Variants of a minibinder against RsfS

The target is the ribosomal silencing factor RsfS from Spirochaetales.

Target sequence: MEKTVKEMALEIAKLMEDGKGTDVCVLDVSELNSWTDYFVIATVSSGPHWQGLYKEIKDYIKDTDLEIHKIHNKTSQGNDWNLIDLGPIVVHLMSQEARDFYELEKLWHAGKKIM

Starting binder: GLGRLIRQLEFLMKQLDFAIDKMKEKIGKAQKKRRDFALLVLNHLREKLARLERAVENDPEMKREASKEFKEVKEMLAELERLIKQQ

Computed backbone of the complex, before any changes:
């Protein structure tokens, strides 16, 4: 039985928590936009921290139909904000400063928070 | 300070880059959801830019030193708006 996208988003969120990501959140945005179905959001503390979490994501998706379409960052591999586009799931690994400034959860308050 | 301001402008550029990329995906005609979402993002980022502009309104040195970043964000906002209108 194949895992649903929802189950995969929750499992990725668990990986972020296990890897010491903080304020981990999963938002169901499938009824709000056509770009993706789920956001997984985690606060990270440093460049090496997000790189470790990114490695966990890469390892996780090897056994799934997910693939990394693009990583959006303008700050070279830093700890500020890394947006990882897996298609139906987008992972946001953000510094506390980026998370406070952008307020992504507030922008998507109409989305269904499932974690 | 200037370092914090530059990082905040780069946060805007990162989200703009993502939104522009998604609006350029050629999956038939733009759906209402795609356009509505892009408008939410556009309005949110304009508000953030306006806050940053107000923060340096009376600091001409900082405004000058970040002028390239302010210009780039404004150009990316204009690009996103243009893509929305084409849909």
């Amino acid at each position: 039985m194949e895992k649903t996208v929802k189950e995969m988003a929750l499992e990725i969120a668990k990986l972020m928590e296990d890897g010491k990501g903080t304020d981990v959140c999963v938002l169901d945005v499938s009824e709000l936009n056509s770009w993706t179905d789920y956001f997984v959001i985690a606060t990270v503390s440093s460049g090496p921290h997000w790189q470790g979490l990114y490695k966990e994501i890469k390892d996780y998706i090897k056994d799934t139909d997910l693939e990394i379409h693009k990583i959006h960052n303008k700050t070279s591999q830093g700890n500020d904000w890394n947006l990882i586009d897996l298609g139906p799931i987008v992972v946001h690994l953000m510094s506390q400063e980026a998370r406070d400034f952008y307020e992504l959860e507030k922008l998507w308050h109409a989305g269904k928070k499932i974690m | 300070g200037l370092g914090r301001l530059i990082r905040q402008l780069e946060f805007l550029m990162k989200q703009l880059d993502f939104a522009i990329d998604k609006m350029k995906e050629k999956i038939g005609k733009a759906q209402k959801k795609r356009r509505d979402f892009a408008l939410l993002v556009l309005n949110h980022l304009r508000e953030k830019l306006a806050r940053l502009e107000r923060a340096v309104e009376n600091d001409p040195e900082m405004k000058r030193e970040a002028s390239k970043e302010f210009k780039e964000v404004k150009e990316m906002l204009a690009e996103l708006e243009r893509l929305i209108k084409q849909q």

Every structure and binding outcome here comes from computation, not experiment.

The first trial makes L52F in the binder's second helix. The starting design, our initial template, cannot be placed reliably on the target, so L52 has no partners to assign. With L52F, predicted association is disfavored relative to the template, which stays. The variant's placement is also uncertain, leaving no structural explanation.

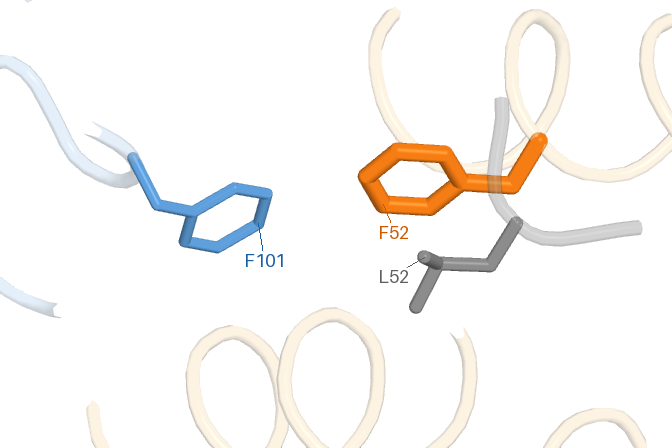
L52F near target F101, with the old side chain gray, the new one orange and target residues blue. The close-ups each come from a single predicted structure, whose polar contacts are dashed; only those that persist from model to model count as bonds in the text.

Next is E10H, in the first helix, where the glutamate's partners are likewise unknown. Against the template, this variant roughly ties on predicted affinity and is set aside. It still has no settled binding mode, so the tie says little about the position.

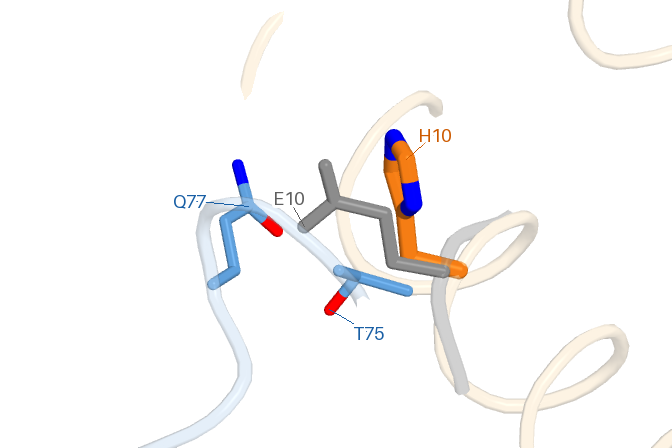
E10H with target T75 and Q77.

R34D reverses a charge in the second helix, again with no dependable view of the old contacts. For binding, the mutation is predicted to be strongly beneficial, and it enters the template. The binder now adopts a defined pose, with D34 hydrogen bonding to target S34, including its backbone. A short carboxylate is a good acceptor for backbone amides and hydroxyls, so it plausibly secures this target loop in a way that arginine, a long, flexible donor, cannot.

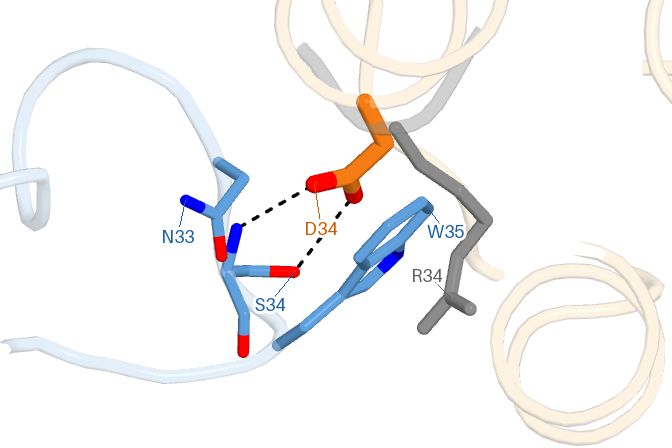
R34D beside target N33, S34 and W35.

R7Q replaces a first-helix arginine that forms a salt bridge with target E97. Modelled association is on par with the template, so R7 stays. The glutamine only grazes target D80, while binder F11 and L12 shift from target F101 to Y102, and the backbone of binder Q8 hydrogen bonds to that tyrosine. This rearrangement may offset the lost ion pair.

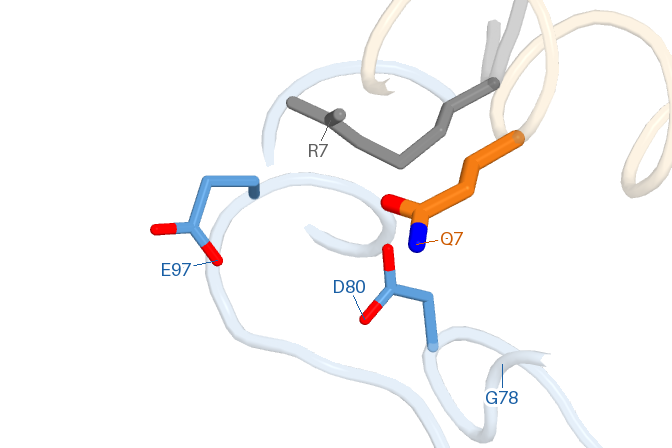
R7Q with target G78, D80 and E97.

M23L changes a first-helix residue that has no persistent contact with the target. The variant ties with the template on computed affinity and is not kept. L23 and binder D34 now lean against target W35, but binder F18 loses touch with it, suggesting that packing is merely redistributed.

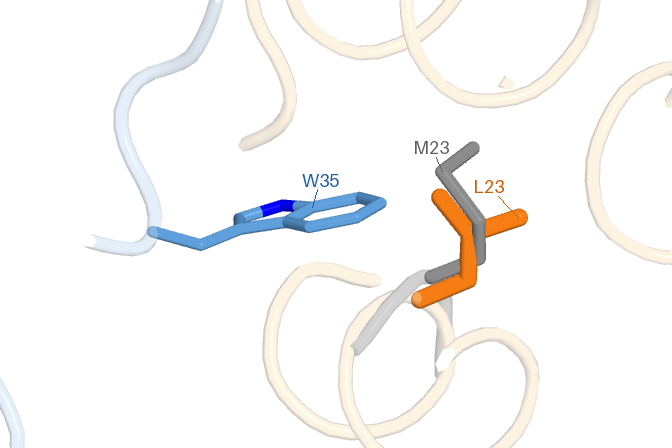
M23L beside target W35.

K22W, also in the first helix, replaces a lysine that lies against target W35 and pairs with target D85. Its predicted effect on binding is neutral, and the template stands. The tryptophan finds no lasting partner, and the hydrogen bond from binder Q15 to target Y102 is among several other losses. Binder R7 gains packing against target E97, but the contacts hardly explain the tie.

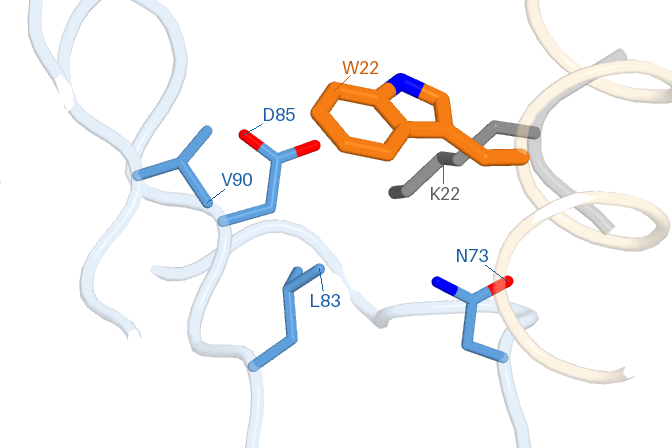
K22W with target N73, L83, D85 and V90, the old binder superimposed on the new pose.

K22Q swaps the same lysine, with its contacts to target W35 and D85, for a neutral amide. Association is predicted to be less favorable than for the template, so K22 remains. This variant cannot be positioned with confidence. Losing the salt bridge is not a sufficient explanation, since tryptophan loses it without penalty.

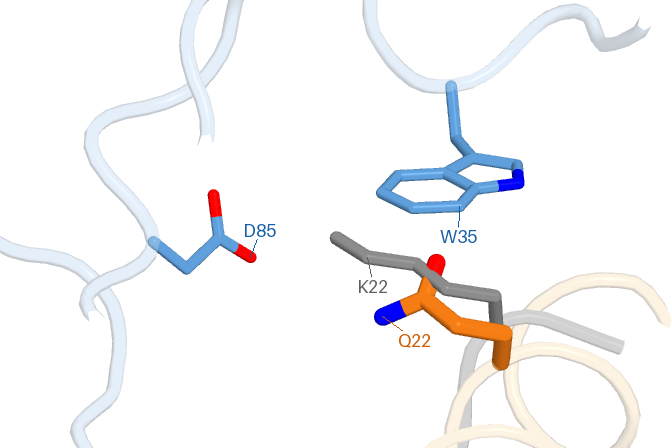
K22Q near target W35 and D85.

M76F alters the third helix, at a methionine that does not consistently reach the target. The variant draws level with the template on expected affinity and is left behind. The phenylalanine makes no regular contact either, so the position probably lies outside the interface.

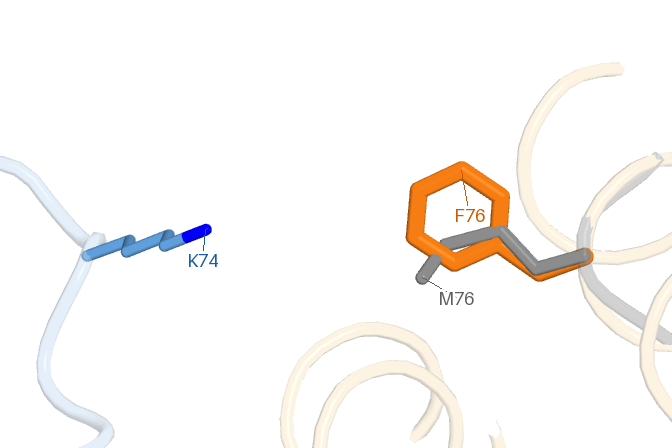
M76F with target K74.

K14I replaces a first-helix lysine that rests on target W81 and hydrogen bonds to its backbone. The mutation greatly benefits predicted binding, and this variant becomes the template. I14 nestles among target H72, N73, K74, W81 and L83. Binder E10 and M13 also meet target K74, and binder D17 pairs with target K70, although the salt bridge from binder R4 to target E97 goes. A branched hydrocarbon likely suits these rings and aliphatic surfaces, and removing a positive charge near the target's lysines may help too.

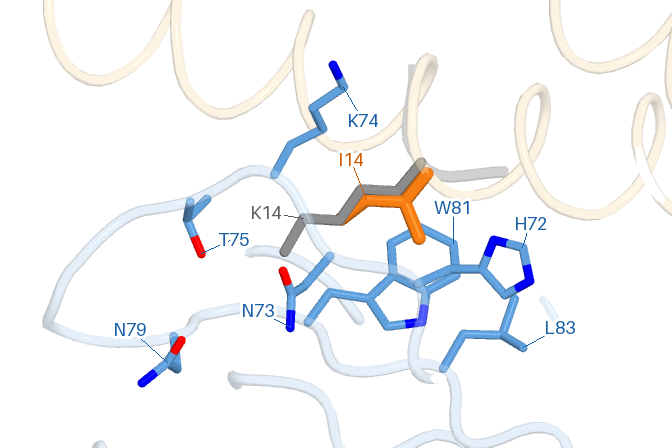
K14I among target H72, N73, K74, W81 and L83.

A helical turn along, F18V shrinks a side chain that touches target W35, H72, L83 and V90. Computed association is heavily disfavored relative to the template, and the mutation is dropped. Valine reaches only H72 and L83. Binder I14 also loses target L83, and the bridge from binder D17 to target K70 breaks. The ring apparently fills a broad hydrophobic site and helps seat its neighbors.

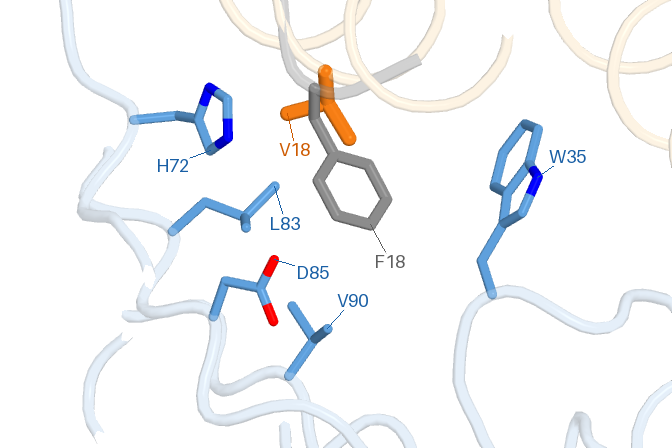
F18V with target W35, H72, L83 and V90.

H44K, in the second helix, replaces a histidine that contacts target Y102 and L107 and hydrogen bonds to the Y102 backbone. Against the template, the variant ties on modelled affinity, so H44 stays. The lysine just brushes L107, and binder L52 parts from target F101. The histidine's interactions seem to contribute little net energy.

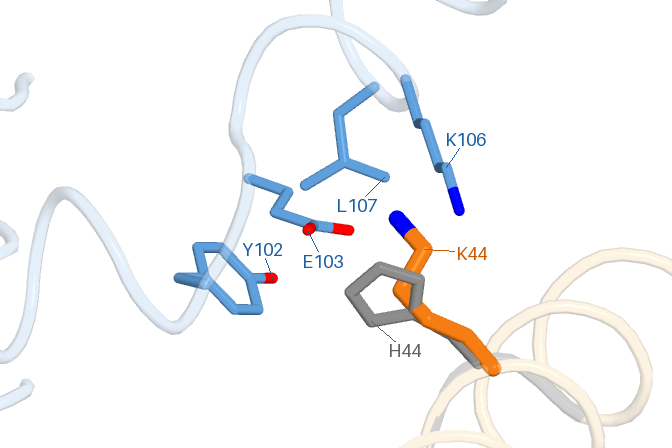
H44K near target Y102, E103, K106 and L107.

The next trial combines F18W and F37A. In the first helix, F18 touches target W35, H72, L83 and V90; in the second, F37 touches target L32, N33, W35, F39 and W108. Together the mutations are predicted to benefit binding, and both join the template. W18 keeps the old ring's partners and adds target F39, while A37 retains only W35 and W108. Binder K33 and D34 gain packing on target S34 and W35, respectively. The larger ring may use room that alanine frees near F39, but neither mutation is tried alone, so the credit belongs to the pair.

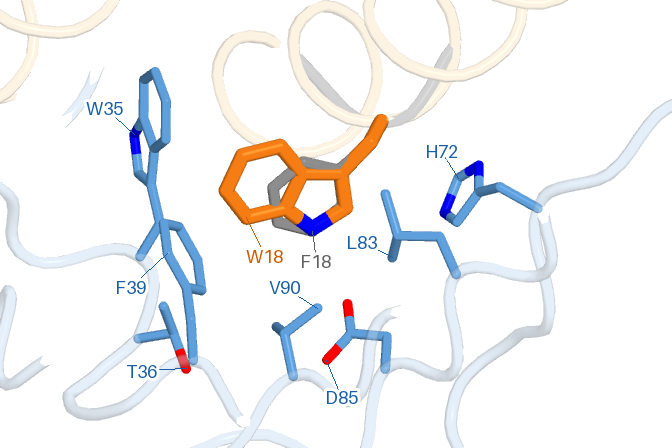
F18W among target W35, F39, H72, L83 and V90.

L12R puts a charge in the first helix where leucine lies against target F101 and Y102. The resulting complex is predicted to be less favored than the template's, and L12 stays. Arginine keeps only F101, while binder Q15 and H44 lose their hydrogen bonds to Y102 and binder K48 loses its packing there. A long, charged side chain probably unsettles the fit across this aromatic patch.

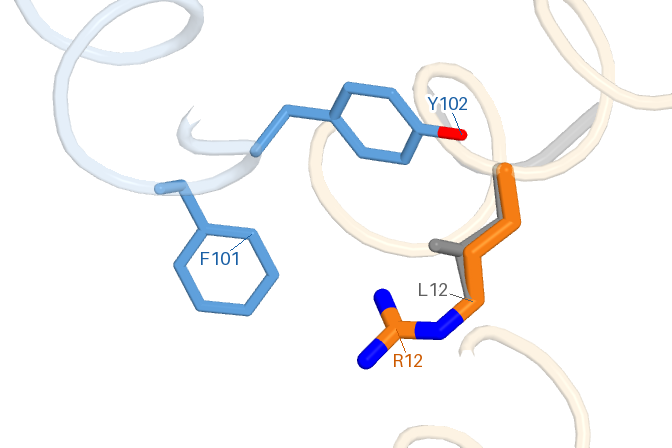
L12R beside target F101 and Y102.

K22E reverses the charge of the lysine that contacts target W35 and D85. The variant matches the template on predicted affinity and is not adopted. Glutamate still lies against W35, but puts a negative charge close to D85. That this is tolerated again suggests the salt bridge is dispensable, and leaves the glutamine result unexplained.

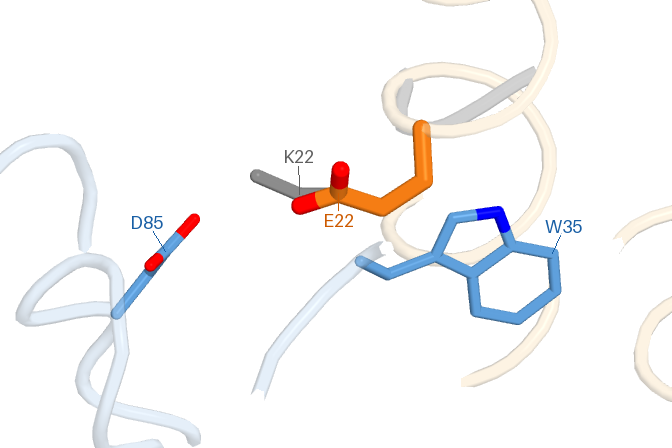
K22E with target W35 and D85.

F11N removes a first-helix ring that spans target D80, W81, E97, A98 and F101. As far as computed binding goes, it is neutral, and F11 remains. Asparagine keeps W81 and hydrogen bonds to D80. Binder R4 and R7 gain packing on target E97 and D80, respectively, perhaps compensating for contacts lost around target F101 and Y102.

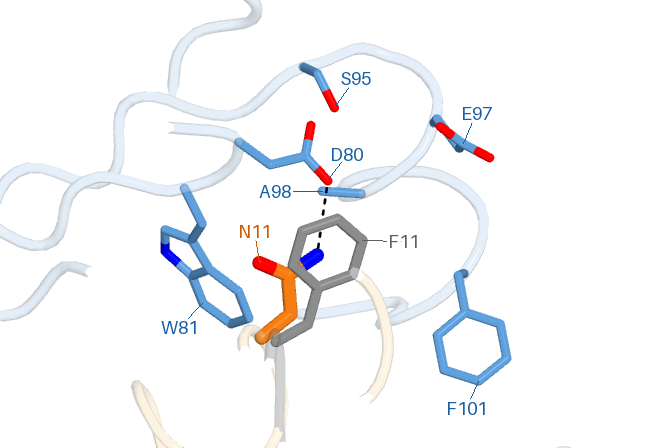
F11N among target D80, W81, E97, A98 and F101.

K33E changes a second-helix lysine that hydrogen bonds to the backbone of target S30 and runs along target L32, N33 and S34. Predicted association is on par with the template, which is retained. Glutamate keeps only L32 and N33, so the hydrogen bond and positive charge appear to matter little.

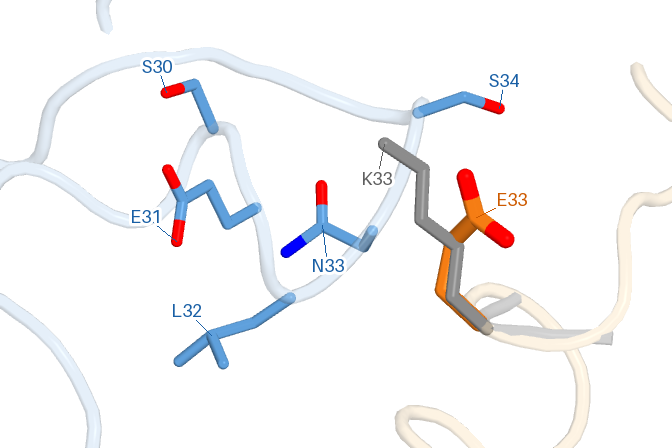
K33E along target S30, E31, L32, N33 and S34.

The best design overall carries K14I, F18W, R34D and F37A. It has a confidently modelled interface and ranks far above the start in predicted binding.

Final binder: GLGRLIRQLEFLMIQLDWAIDKMKEKIGKAQKKDRDAALLVLNHLREKLARLERAVENDPEMKREASKEFKEVKEMLAELERLIKQQ

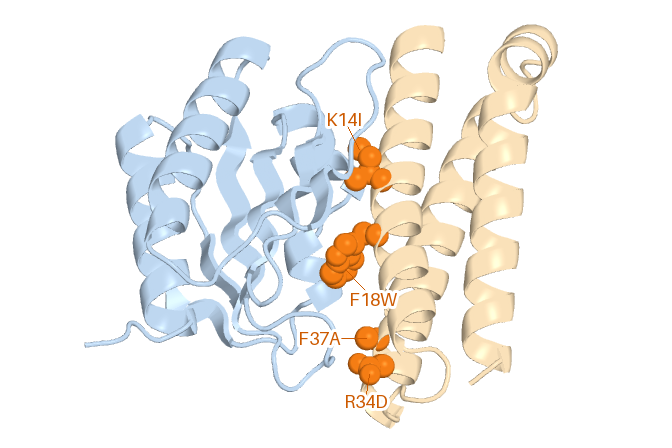
The final complex, with the target pale blue, the binder pale orange and side chains that differ from the start as orange spheres.

The predictions favor a binder that presents its first two helices to RsfS. Binder position 34 does well with aspartate, a short hydrogen-bond acceptor for the target's S34 loop. Position 14 favors a branched hydrophobe against target H72, W81 and L83. Position 18 favors a large aromatic reaching target W35 and V90, best of those tried as tryptophan paired with alanine at 37. Leucine at 12 suits target F101 and Y102.

The substitutions to avoid, on these predictions, are a small side chain at 18, arginine at 12 or 34, and lysine at 14, along with glutamine at 22 and phenylalanine at 52, whose penalties lack a structural explanation. Binder positions 7, 11, 23, 33, 44 and 76 tolerate the replacements tried, so even a visible hydrogen bond or salt bridge need not mark a residue that carries the interface.